Interviewer: What is the target, and where does the binder sit?

Designer: It is an isochorismatase from Burkholderiaceae, possibly just one domain. The site is a surface of beta strands and adjoining loops, faced by a helical minibinder of 68 residues. Every structure and outcome here is predicted, and none rests on a binding measurement.

Interviewer: The target sequence is: MNTSTTPFTVSVYPIQQEPGVWFANYMISEYRNGAERVVANVSMRHATHCSEAKAKQAARQAGKSAAARMQRSAQRRAPSGQA

The starting binder is: MSAEEEFAEAIARSVERRLLEKLRRGTKRGRSLARFLIDGNISQAKRNGFSQELIDRLESLKRRYLDS

In silico complex, binder last:
């Protein structure tokens, strides 16, 4: 059974800009040819929240959405050009 | 060169920019806010189990900008 593909991985880091003002960075990475490489590295400084947990949750959701779009785009191109 | 190292570098650069913004005018309040920021990031990185490389970079920023 093969459930493994070259998945995108989402990592998040919350940053406290000021007391009570949080945002987060997220990174999307891809494992290819035995190496993990960064595909996106985004600071969500315009989307602030009042807590660490809310900032992490927002970044996790944004990262998952972006990774899903990248996965769909890769699938549309990969079948014709890659075994 | 690894993705973990690139993320740590990006986080550290983001924190450094925020430190410099608070330290720009050389005021006591600015230094207090900068110390709050860096100490909070170090504590959070340790609490959340981030890499030692990230923690080392953040501690280096603290020494560079707030110890001298």

What does F7I do?

Designer: It scores below the start. In the binder's first helix, Phe7 lies against target Ser11, Val12, Tyr13, Tyr26 and Met27. With isoleucine, the binder has no reliable placement. A flat ring probably covers these strands better than a short, branched side chain.

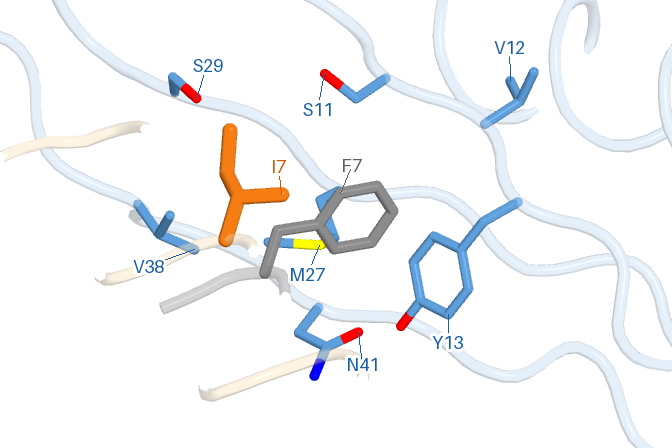
F7I near target Ser11, Val12, Tyr13 and Met27, with the old side chain gray, the new one orange and target residues blue. Each close-up shows one of several predicted models, with close polar atoms joined by dashes; the text goes by what most predictions agree on, which may be fewer bonds.

Interviewer: And V15I?

Designer: Predicted binding is far stronger, making this the best design so far. Binder Val15, in the first helix, has no consistent partner, whereas isoleucine reaches the target's own Ile15, plausibly filling a hydrophobic gap. Binder Ile11 also gains contact with target Asn25, though binder Arg47 loses its salt bridge to target Glu52.

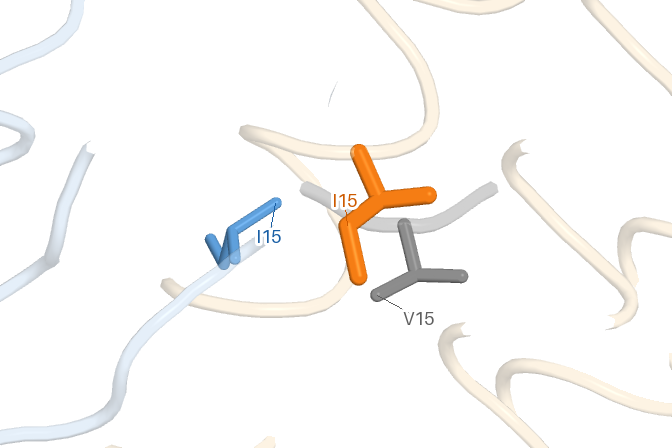
V15I beside target Ile15.

Interviewer: With V15I carried forward, what about Q44M?

Designer: It scores far below the best design so far. Gln44, on the binder's second helix, touches target Pro14 and hydrogen-bonds to its backbone. Methionine cannot donate that bond, which may be why no dependable complex emerges.

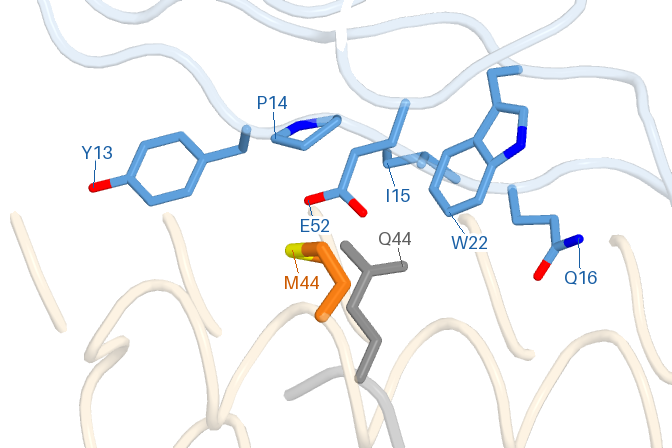
Q44M near target Tyr13, Pro14 and Gln16.

Interviewer: How does F7L/N41D fare?

Designer: It underperforms in silico. Of the ring's target partners, now including Asn25, Leu7 keeps only Met27. On the second helix, binder Asn41 only grazes the target, while Asp41 makes a backbone hydrogen bond with target Tyr13. The binder shifts, and its Ser14 loses a bond to target Ser43. Neither mutation can be blamed alone.

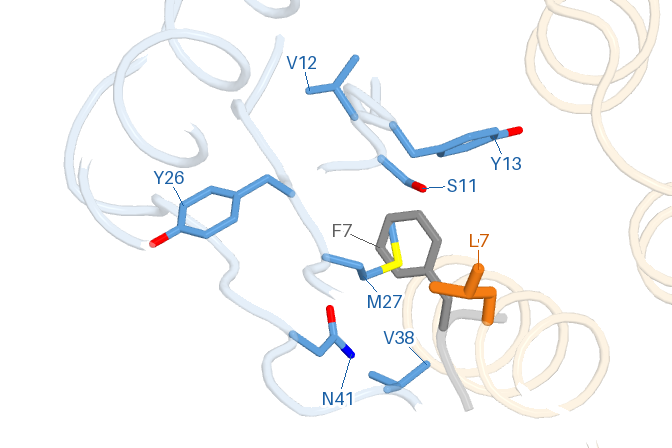
F7L among target Ser11, Tyr13, Tyr26 and Met27.

Interviewer: What happens with A10T/L37E?

Designer: The variant is predicted to bind much more weakly. Ala10, in the binder's first helix, has a backbone hydrogen bond with target Asn25; threonine bonds to target Asn41 instead. Binder position 37, in the second helix, touches target Gln17 either way. Binder Ile11, Ser14 and Ile15 all lose contacts, perhaps because threonine displaces their helix, though the new charge could also matter.

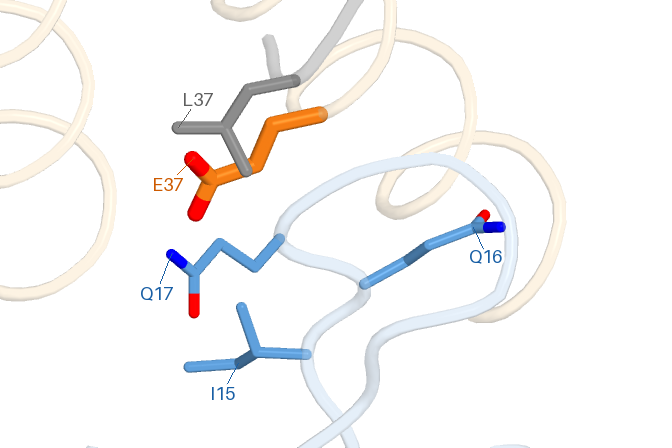
L37E near target Ile15, Gln16 and Gln17.

Interviewer: And F7I, now with V15I present?

Designer: It scores far below the best design so far. The ring's broad contact, from target Ser11 across to Asn25 and Met27, gives way to an uncertain binding position. The added packing at binder Ile15 apparently cannot compensate.

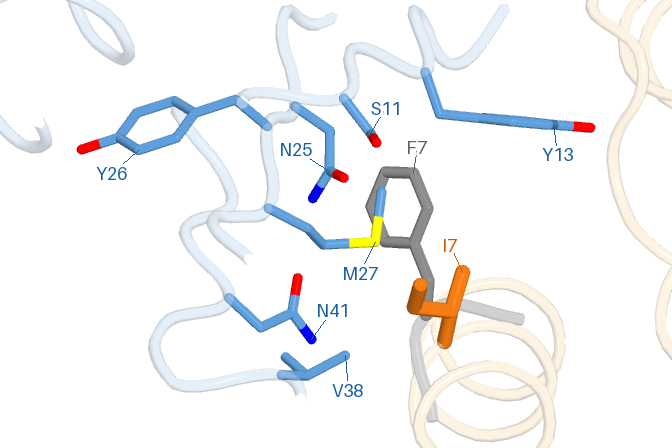
F7I amid target Ser11, Tyr13, Asn25 and Met27.

Interviewer: What about F36M/A45T?

Designer: Predicted binding is weaker. Both mutations are in the second helix. Binder Phe36 rests on target Gln16, Glu18 and Pro19, while methionine retains only Pro19. Binder Thr45 hydrogen-bonds to target Tyr13, which alanine merely brushes, and binder Ile11 leaves target Asn25. The lost packing may outweigh the new bond, but the mutations' effects aren't separated.

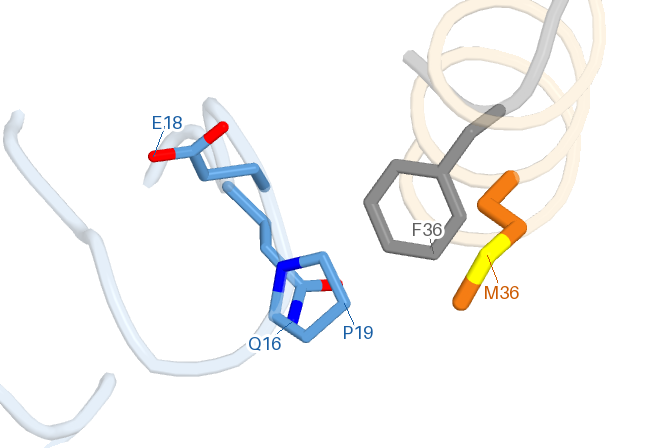
F36M beside target Gln16, Glu18 and Pro19.

Interviewer: How does K22Y compare?

Designer: It outperforms the best design so far in silico and is kept alongside V15I. Lys22, in the binder's first helix, touches target Gln17 and forms a salt bridge with target Glu18. Tyrosine hydrogen-bonds to both, so its rigid ring and hydroxyl may suit this polar patch better than a flexible charge. Binder Arg18 trades packing for a bond to the backbone of target Arg45, and binder Asn41 gains one to the backbone of target Gln16.

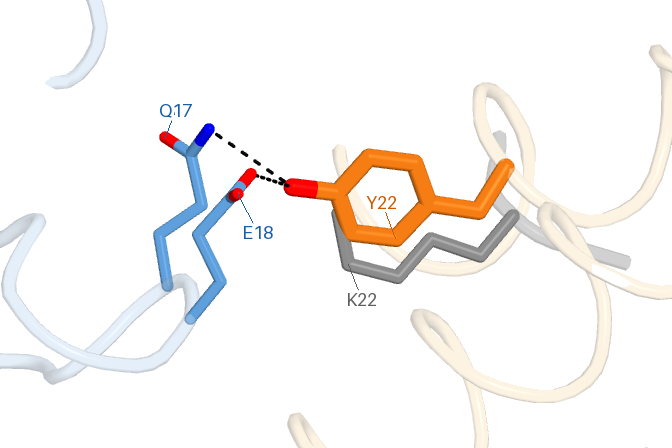
K22Y beside target Gln17 and Glu18.

Interviewer: From there, what does F7L/S14N give?

Designer: Much weaker predicted binding, with no trustworthy placement. It replaces both the binder's Phe7 ring and its first-helix Ser14, which hydrogen-bonds to target Asn25 and Ser43. Leucine offers less surface and asparagine needs more room than serine, so either could contribute.

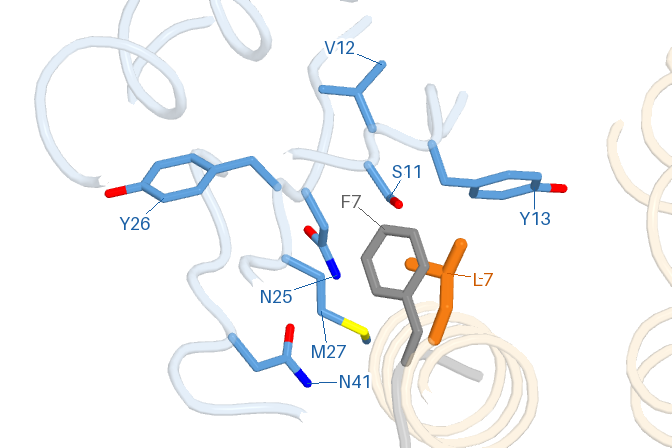
F7L near target Val12, Tyr13, Asn25 and Met27.

Interviewer: And E6F/F7L?

Designer: This variant underperforms by a wide margin in silico. Binder Glu6 lies against target Val38 and has a backbone hydrogen bond with target Asn41. An aromatic ring there apparently cannot stand in for the one removed next door, though the modelled complex is too uncertain to show why.

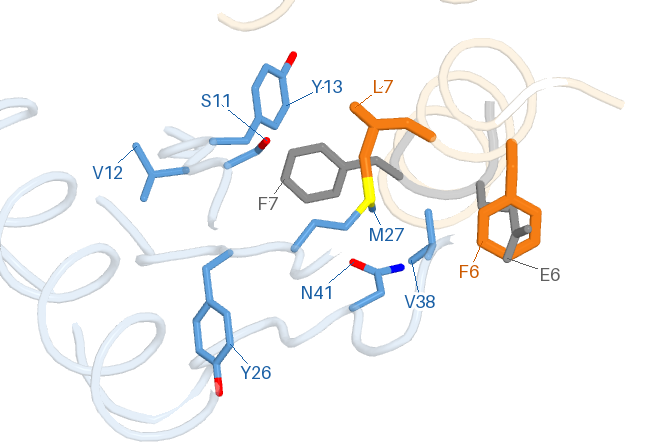
E6F/F7L near target Tyr13, Met27, Val38 and Asn41.

Interviewer: What does S14I do?

Designer: It scores below the best design so far. Isoleucine leans on target Phe23 and Ser43, but lacks the hydroxyl that bonds to Asn25 and Ser43. Binder Ala10, Arg18 and Tyr22 lose hydrogen bonds too. Nonpolar bulk seems a poor exchange here.

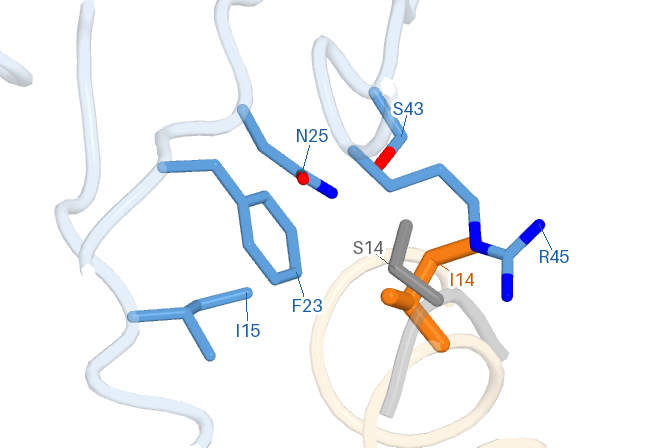
S14I beside target Phe23, Asn25 and Ser43.

Interviewer: How about Y22R?

Designer: It is predicted to bind far more weakly. Tyrosine's bonds to target Gln17 and Glu18 give way to a bond to the Gln17 backbone, and binder Ala3, Glu6 and Ala10 lose contacts farther along the helix. With lysine also behind tyrosine, fit seems to matter more here than pairing charges.

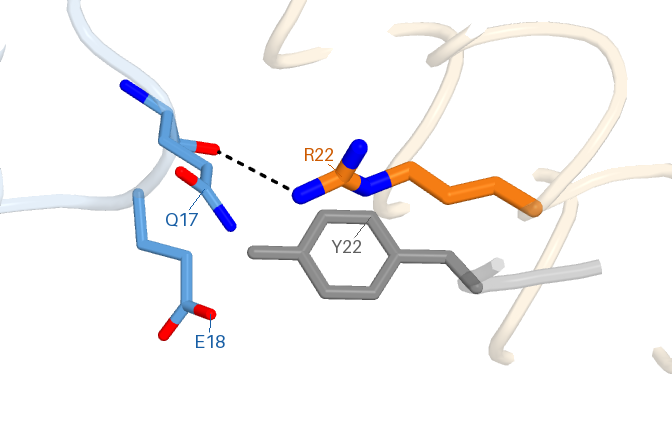
Y22R beside target Gln17 and Glu18.

Interviewer: And A3W?

Designer: Predicted binding is much weaker. Near the start of the first helix, binder Ala3 nestles against target Met27 and Glu36; tryptophan keeps only Glu36. Binder Phe7 loses target Val12 and Asn25, even as the second helix gains bonds to target Tyr13. The large ring probably pushes the first helix out of place.

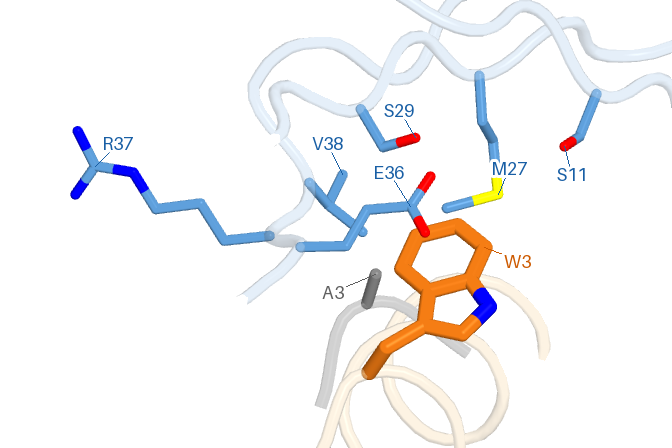
A3W near target Met27, Glu36 and Val38.

Interviewer: What does F7I do with both V15I and K22Y present?

Designer: It scores far below the best design so far. Without Phe7 spanning the strands around target Tyr13 and Met27, the binder again has no convincing placement. The need for the ring seems to persist across these backgrounds.

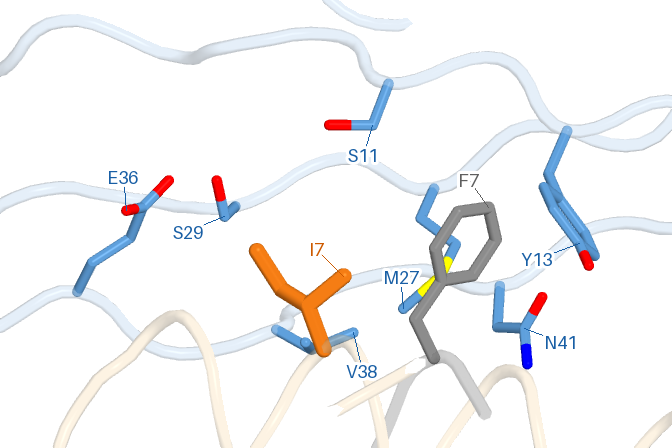
F7I near target Ser11, Tyr13 and Met27.

Interviewer: How does S14L fare?

Designer: It underperforms heavily in silico. Leucine touches only target Phe23, giving up serine's bonds to target Asn25 and Ser43, while binder Glu6 and Ala10 lose their backbone hydrogen bonds. Together with S14I, this suggests a position suited to a small polar residue.

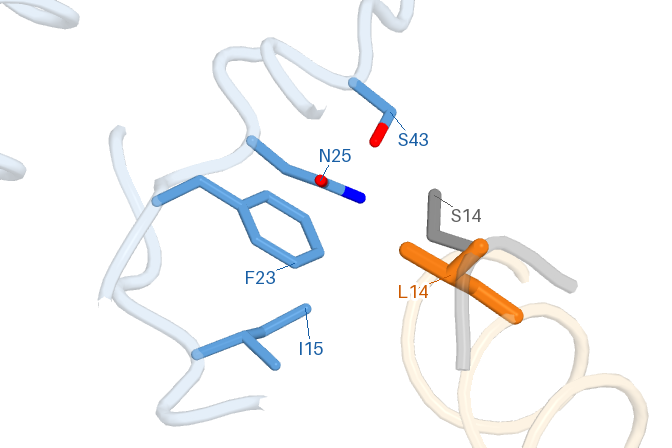
S14L among target Ile15, Phe23, Asn25 and Ser43.

Interviewer: What about E9L/R17K?

Designer: It scores above the best design so far, and both first-helix mutations are kept. Binder position 9 has no lasting target contact before or after. Binder Arg17 touches target Arg45, bringing positive charges close; lysine keeps the contact without that close approach, and binder Arg18 regains packing against Arg45. Reduced repulsion may help, as may leucine's tendency to form helices, but neither mutation is isolated.

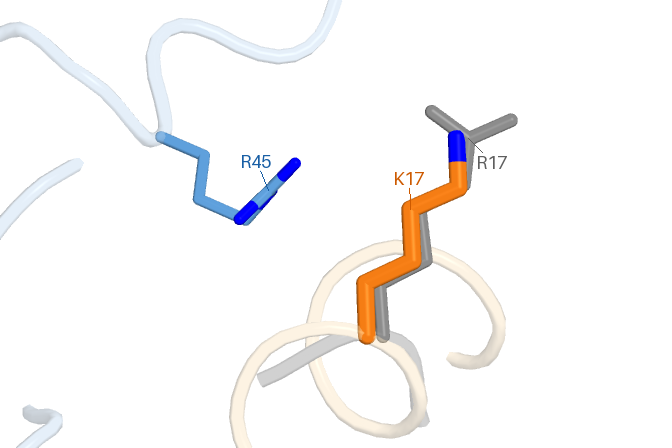
R17K beside target Arg45.

Interviewer: Which design comes out best overall?

Designer: The one carrying E9L/V15I/R17K/K22Y, which is predicted to bind far more tightly than the start and has a confidently modelled interface. Its sequence is: MSAEEEFALAIARSIEKRLLEYLRRGTKRGRSLARFLIDGNISQAKRNGFSQELIDRLESLKRRYLDS

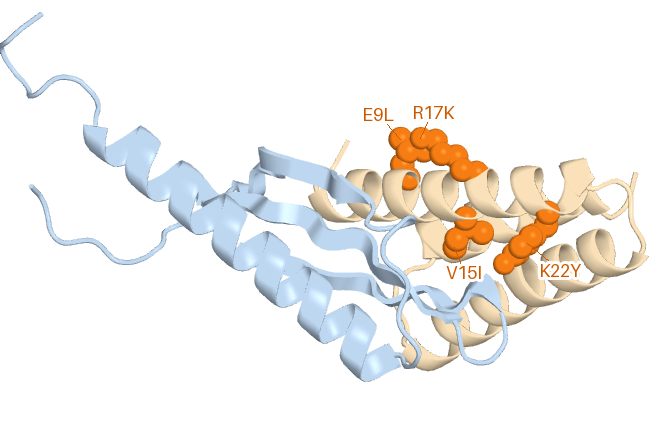
The final complex, with the target pale blue, the binder pale orange and side chains that differ from the start as orange spheres.

Interviewer: So what does this target want from a binder?

Designer: The predictions favor a first helix fitted closely to the strands. That means an aromatic Phe7 over target Tyr13 and Met27, a hydrophobic Ile15 reaching target Ile15, and a small Ala3. They also favor precisely placed polar groups: binder Ser14 for target Asn25 and Ser43, binder Tyr22 for target Gln17 and Glu18, and the second helix's Gln44 for the backbone of target Pro14. Binder Ala10, Lys17 and Phe36 look useful too, though that evidence comes only from paired mutations.

On the binder, the predictions argue against aliphatic replacements at 7, bulk at 3 or 14, trading Tyr22 for a positive charge and giving up the amide at 44.